# Side-chain chemistry at a minibinder interface with an imine deaminase

The site considered here, on the reactive intermediate/imine deaminase from Actinomycetes, mixes charged helical faces with nonpolar side chains and a proline-containing loop. A binder must cover this surface while compensating the polar groups it removes from water.

Target sequence: MSISDGPLFPPAVRAGEFVYVSGQASVDETGAIVPGTFAEEMHRSIENVRRVLEAKGLTLSDVVKVNAYVHDPADLAEYNRLYPTYFPWPRPARTTITSCLTDAIKFELDVVAHPSRR

Starting 70-residue minibinder: MKEEDLTNFERTALLVLETVINLARERGYSDEEILSIAGMMAKIYLRSLKEGEDSFYEMVDELQEMIARR

Predicted starting complex, target first:
Amino acid sequence: MSISDGPLFPPAVRAGEFVYVSGQASVDETGAIVPGTFAEEMHRSIENVRRVLEAKGLTLSDVVKVNAYVHDPADLAEYNRLYPTYFPWPRPARTTITSCLTDAIKFELDVVAHPSRR
Amino acid sequence: MKEEDLTNFERTALLVLETVINLARERGYSDEEILSIAGMMAKIYLRSLKEGEDSFYEMVDELQEMIARR
């Protein structure tokens, strides 16, 4: 399911210097869900964020806030193990919520980014 | 080799490798330096087979902090 390209919302909104990225899940370029292991869905979701940020001239290193959504609380340990791979120091502020997604997807996130070298 | 023939940890380690390489490119590492980083990732993976999966993530975190300081 594409959550980034529908008529209801854009993939990102710039407000001042901040870029607000809409929720990204494990979907391909057509918006179709690509199911996988937790690690695979987390990876694709974050790569989708990276692509949205690249279109705005930003990278994952520019992320200052992560809002993460983990369907199954049993995946929290794996989520925390993988997370530093994507967000090394200095890390963004983070909120994680569980049990908030459908059974169709294991992970989703939205982010706020700011050009960090200005 | 097909991805369905790999264990979950092996598949995850490949995703981690891709992510580390993306960080290095973002930080301006040359292709030659990135090859060296990939070699370090291979050594980290092999050591983790003896020391356990938690050791893999600890060593990767150390490498990524080094890359990020550039």

Every structure is computed, and every outcome is inferred from those models without measurement. Each round modifies the reference, the best design so far, and substitutions persist only when a variant replaces it.

Initially, binder helix 1 runs across target Ala39, Glu40 and His43 toward Thr59, while binder helix 3 follows the target from Arg81 to Trp89.

## Helix 1 beside target Ala39 and His43

Round 1 changes binder glutamate 18 to asparagine, which is predicted to be tolerated, leaving the reference in place. Both residues hydrogen-bond to and lie against target His43. The amide removes a like charge near target Glu47, which gains a hydrogen bond from binder Asn22, but contacts with target Ser61 and Trp89 disappear, perhaps cancelling the benefit.

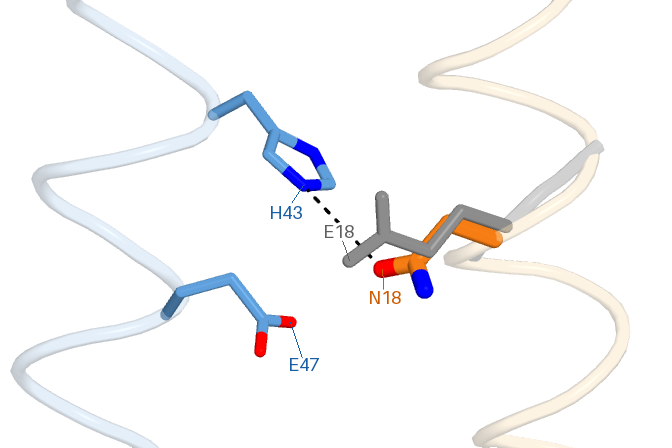
Glutamate 18 to asparagine beside target His43 and Glu47, with the old side chain gray, the new orange and target residues blue. Throughout, dashed lines are the polar contacts of just the one model drawn; some don't hold up in repeat predictions, and the text doesn't count them.

Round 2 combines threonine 12 to glutamine with leucine 49 to lysine, and ranks far lower. Binder Thr12 had rested on target Ala39, whereas Leu49, in binder helix 2, had no lasting target contact. The variant cannot be placed reliably, so crowding at the interface and a disturbed fold both remain possible.

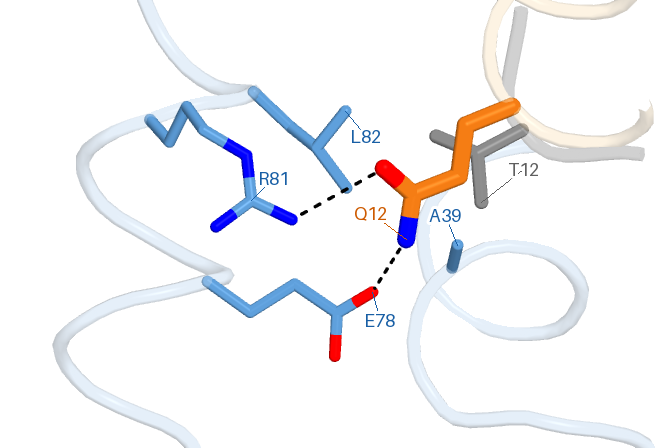
Threonine 12 to glutamine, with target Ala39, Glu78 and Leu82.

## Helix 3 along target Arg81 to Trp89

In round 3, tyrosine 57 to serine, aspartate 61 to asparagine and glutamate 65 to aspartate are together predicted to be severely damaging. Binder Tyr57 had covered target Arg81 and Leu82, Asp61 had grazed target Pro84, and Glu65 had hydrogen-bonded to the backbone of target Trp89. Shortening two side chains may forfeit contacts, although no dependable complex emerges to show this.

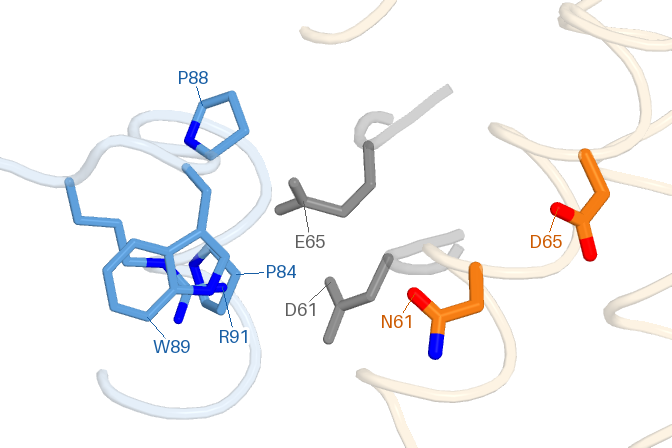
Glutamate 65 to aspartate and aspartate 61 to asparagine, overlaid on the earlier pose near target Pro84 and Trp89.

Round 4, aspartate 61 to tyrosine, is predicted to boost binding and supplies the new reference. Where aspartate only brushed target Pro84, tyrosine packs against it and hydrogen-bonds to the backbone of target Arg81. An aromatic ring bearing a hydroxyl plausibly suits both partners.

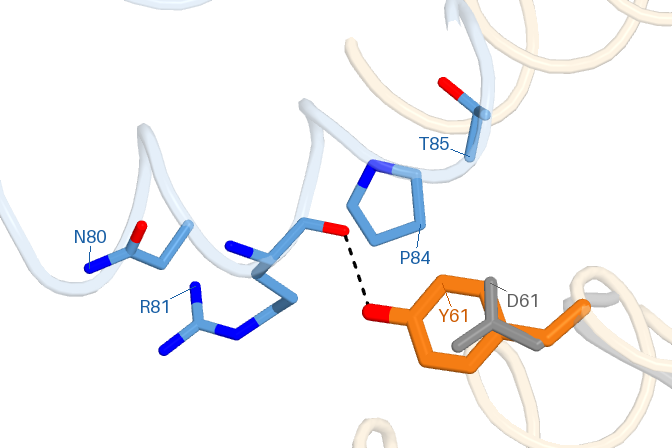
Aspartate 61 to tyrosine, with target Arg81, Pro84 and Thr85.

## Helix 1 facing target Arg50 and Thr85

Round 5 introduces glutamate 18 to aspartate and leucine 23 to asparagine; the modelled interface improves, and both are kept. Binder Asp18 preserves the contacts with target His43 and remains near target Glu47. Binder Leu23 had scarcely reached the target, whereas Asn23 hydrogen-bonds to target Arg50 and the Thr85 backbone. These bonds may explain the gain, but neither substitution is isolated, and neighbouring contacts also shift.

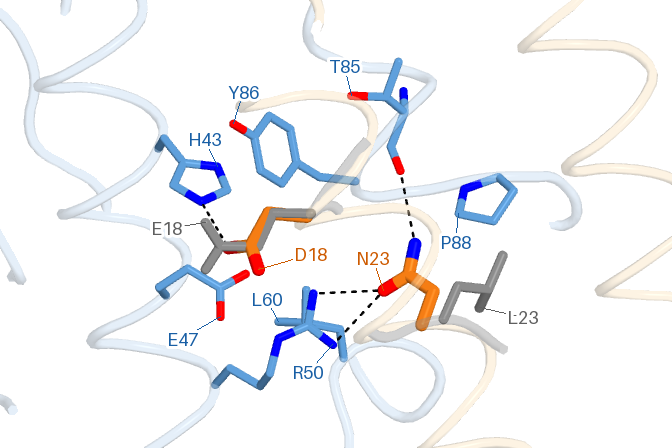
Glutamate 18 to aspartate and leucine 23 to asparagine, with target His43, Arg50 and Thr85.

Round 6 pairs glutamate 26 to aspartate with arginine 47 to alanine, ranks higher and becomes the reference. Binder Asp26 retains the salt bridge to target Arg50 and contact with Thr59, but loses a backbone hydrogen bond to target Leu60 and sits near target Glu54. Binder position 47, in helix 2, has no steady partner, so the contacts leave the gain largely unexplained.

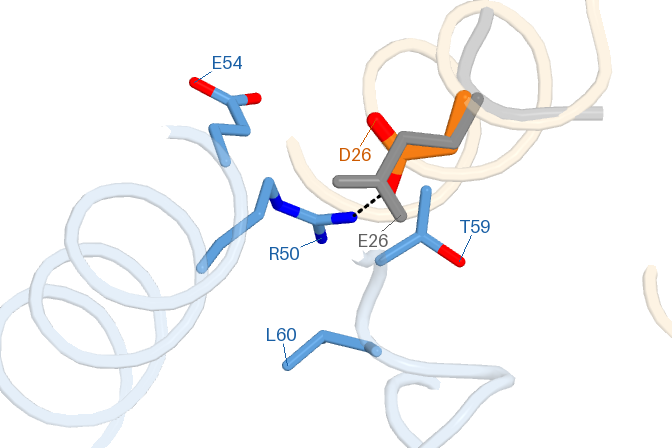
Glutamate 26 to aspartate, with target Arg50, Glu54 and Thr59.

Valine 16 to alanine, in round 7, is predicted to diminish binding. Valine had packed against target Thr85, and the single methyl group of alanine appears too short to maintain that contact.

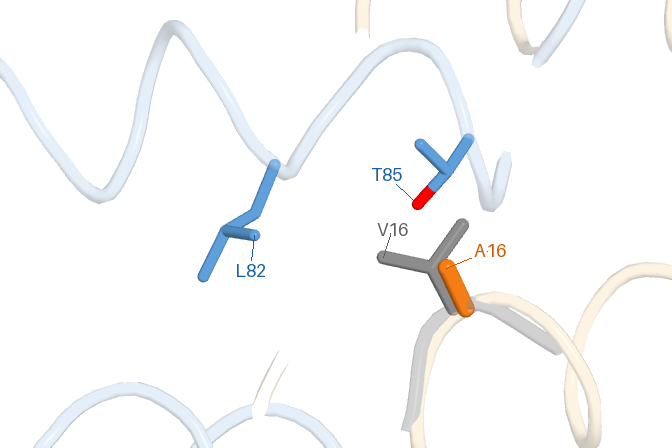
Valine 16 to alanine, with target Leu82 and Thr85.

## The early turns of helix 1 and outlying positions

Round 8 changes threonine 12 to aspartate and ranks level with the reference, which stands. Threonine now touches the target only marginally, and aspartate puts a like charge near target Glu78. This position seems peripheral enough to accommodate it.

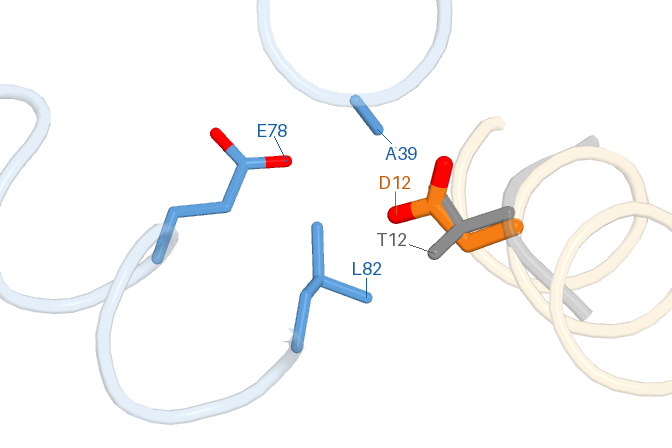
Threonine 12 to aspartate, with target Ala39, Glu78 and Leu82.

With threonine 12 to asparagine, leucine 15 to asparagine and arginine 27 to glutamine in round 9, the modelled interface deteriorates sharply. Binder Leu15 had spanned target Ala39, Glu40 and His43, while Asn15 retains only His43. Binder positions 12 and 27 stay marginal, making lost nonpolar packing a likely, though unproven, cause.

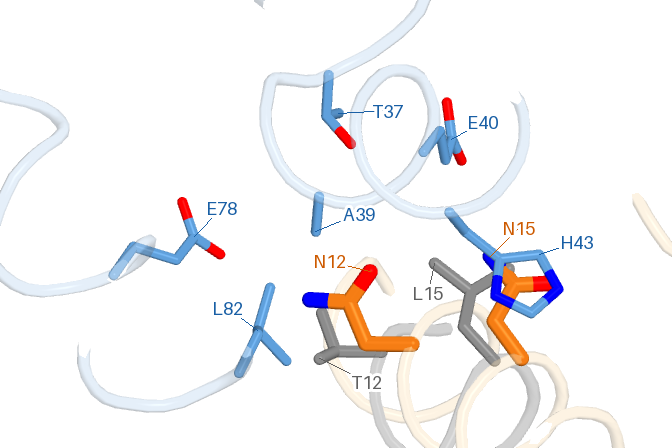
Leucine 15 to asparagine and threonine 12 to asparagine, with target Ala39, Glu40 and His43.

Round 10 brings glutamate 4 to lysine, aspartate 5 to glutamate and phenylalanine 56 to tyrosine, which are predicted to be tolerated but are not retained. None of these positions, two in helix 1 and one in helix 3, engages the target consistently before or after.

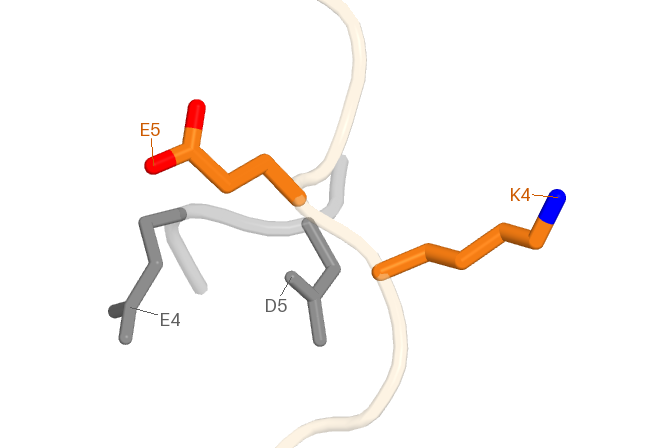
Glutamate 4 to lysine and aspartate 5 to glutamate, with the old binder overlaid on the new pose and no target residue nearby.

Round 11, comprising arginine 11 to histidine, leucine 15 to histidine and asparagine 22 to tyrosine, is far inferior by the score. Binder Arg11 had formed a salt bridge with target Glu40, and binder Asn22 a hydrogen bond with target Glu47. Both are put at risk along with the leucine packing, but the variant's placement is too uncertain to separate these effects.

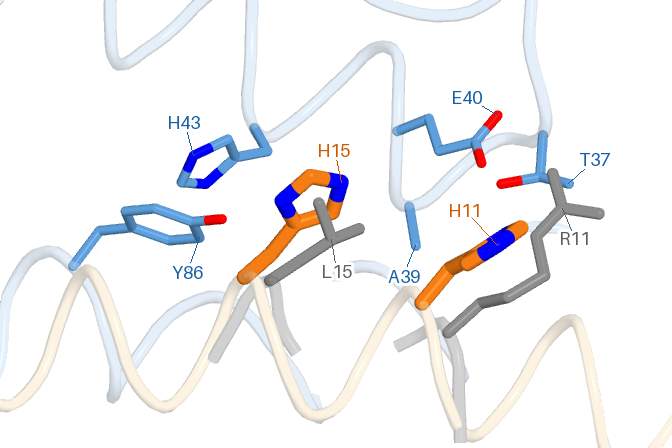
Leucine 15 to histidine and arginine 11 to histidine, with target Ala39, Glu40 and His43.

In round 12, leucine 15 to isoleucine and aspartate 26 to tryptophan are predicted to diminish binding greatly. No trustworthy pose results. Tryptophan cannot form the salt bridge to target Arg50, and isoleucine, branched nearer the backbone, may fit poorly against target Ala39, Glu40 and His43.

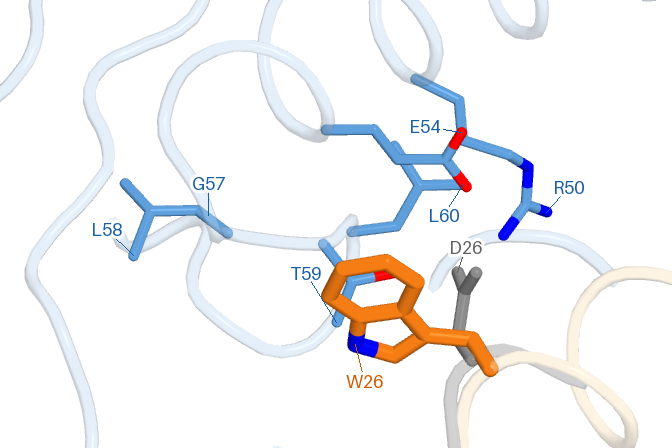
Aspartate 26 to tryptophan, with target Arg50, Glu54 and Thr59.

Methionine 66 to isoleucine, in round 13, leaves the ranking essentially unchanged and is not adopted. This helix 3 position stays hydrophobic, and neither side chain holds a contact with the target.

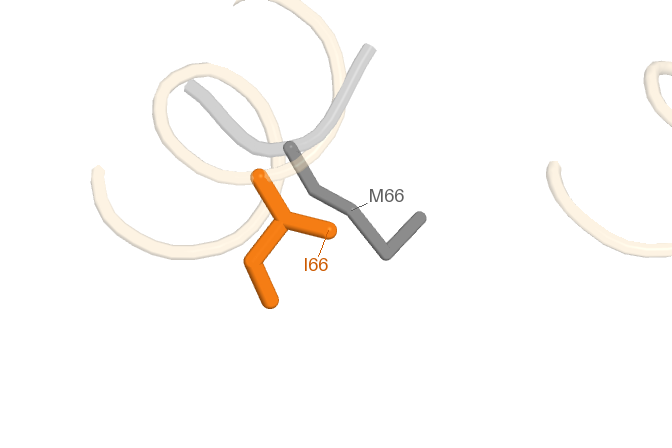
Methionine 66 to isoleucine, with no target residue close enough to draw.

Round 14 couples leucine 15 to alanine with arginine 27 to leucine, and ranks much lower. Binder Ala15 touches target His43 and makes a backbone hydrogen bond to it, but no longer reaches target Ala39 or Glu40. Binder Arg27 had only skimmed target Ser61, so the truncated leucine seems the likelier cause.

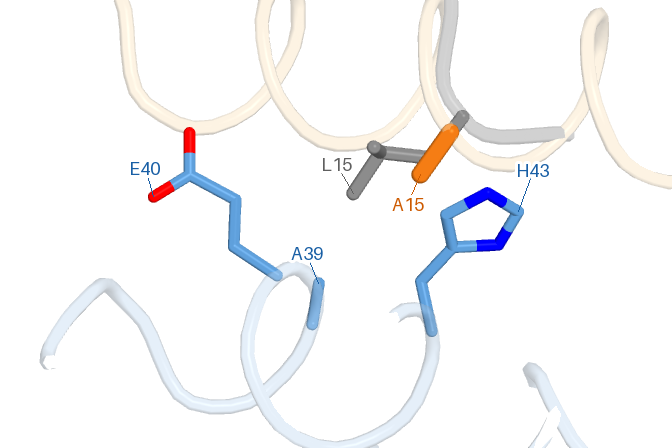
Leucine 15 to alanine, with target Ala39, Glu40 and His43.

Leucine 15 to lysine with arginine 27 to glutamine, in round 15, is predicted to be highly damaging. Lysine packs only against target His43 and gains no salt bridge with Glu40, while binder Gln27 has no stable contact. Length alone apparently cannot replace the branched, nonpolar shape of leucine, although the second substitution may contribute.

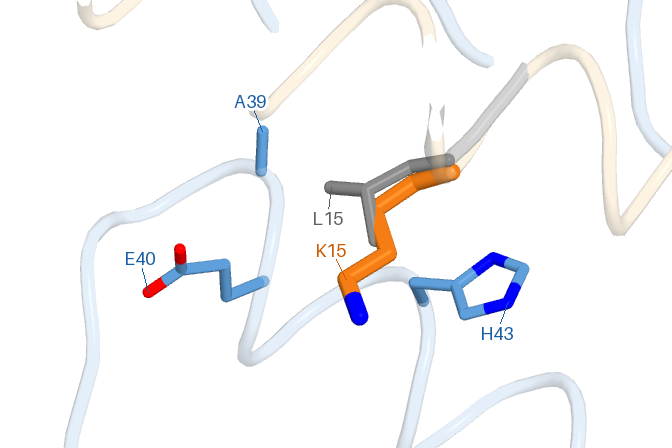
Leucine 15 to lysine, with target Ala39, Glu40 and His43.

## The binder helices around target Arg81 and Thr85

Round 16 changes tyrosine 57 to histidine and arginine 70 to methionine, and the modelled interface deteriorates greatly. Binder His57 hydrogen-bonds to and rests on target Arg81 but relinquishes Leu82; the binder's terminal residue stays unengaged. New salt bridges from binder Glu53 and Asp54 to target Arg81 do not compensate, suggesting that the larger ring matters.

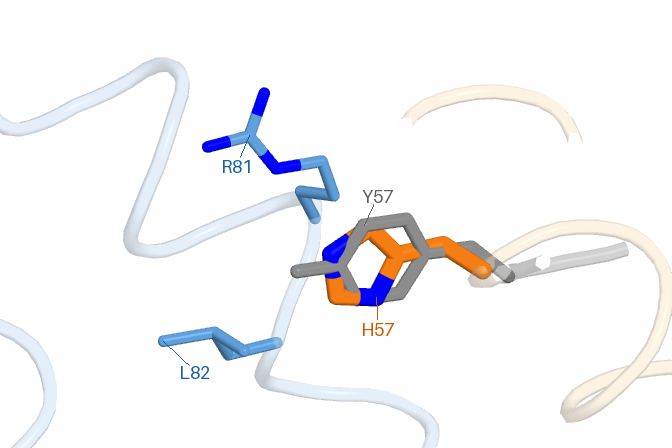
Tyrosine 57 to histidine, with target Arg81 and Leu82.

Round 17 combines valine 16 to asparagine, asparagine 22 to arginine and asparagine 23 to isoleucine, and ranks far lower. The original residues had engaged target Thr85, Glu47 and Arg50. Isoleucine cannot make side-chain hydrogen bonds, and arginine might repel target Arg50, but without a reliable pose these remain conjectures.

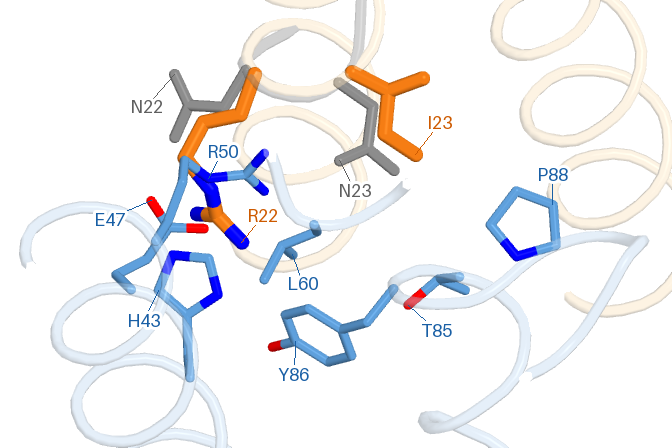
Asparagine 23 to isoleucine and asparagine 22 to arginine, overlaid on the earlier pose near target Glu47, Arg50 and Thr85.

In round 18, valine 20 to alanine, serine 36 to lysine and serine 48 to glycine are predicted to be advantageous and are kept. None of these helix 1 and helix 2 positions steadily contacts the target. Binder Glu53 gains a salt bridge to target Arg81, and packing on target Thr85 passes from binder Val16 and Thr19 to Val60 and Gln64. The helices may settle differently, but no single substitution can be credited.

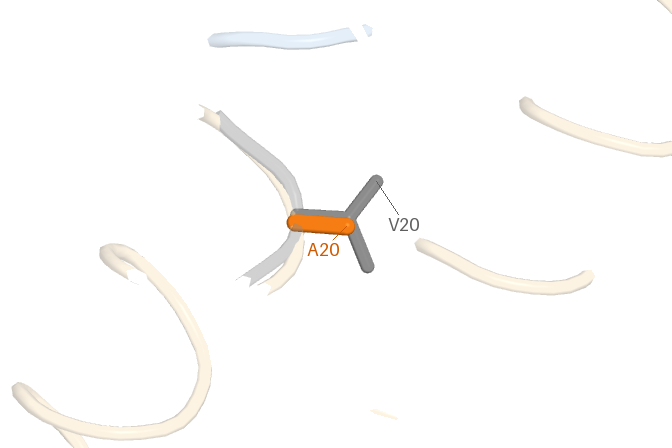
Valine 20 to alanine, with no target residue near enough to show.

## The interface as a whole

The round 18 design is the best overall, far superior to the start by the score: MKEEDLTNFERTALLVLDTAINNARDRGYSDEEILKIAGMMAKIYLAGLKEGEDSFYEMVYELQEMIARR

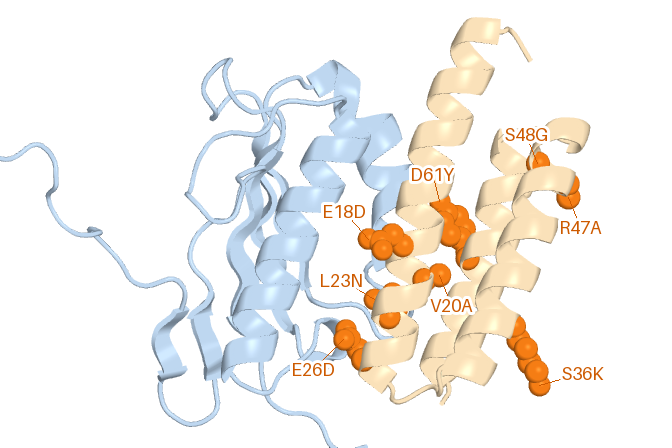
The final complex, with the target pale blue, the binder pale orange and side chains differing from the start as orange spheres.

On binder helix 1, the predictions favor leucine at position 15 against target Ala39, Glu40 and His43, although it is never substituted alone. Polar binder residues flank it: Arg11 pairs with target Glu40, Asp18 and Thr19 bond to target His43, Asn22 to target Glu47, and Asn23 and Asp26 to target Arg50.

On binder helix 3, they favor tyrosines at positions 57 and 61, covering target Arg81, Leu82, Pro84 and Thr85. Binder Glu53 adds a salt bridge, while Gln64 and Glu65 hydrogen-bond to the target backbone.

The models argue against replacing binder Leu15, shrinking Val16 or Tyr57, and putting bulky nonpolar residues opposite target Arg50, though only the Val16 case rests on a single substitution.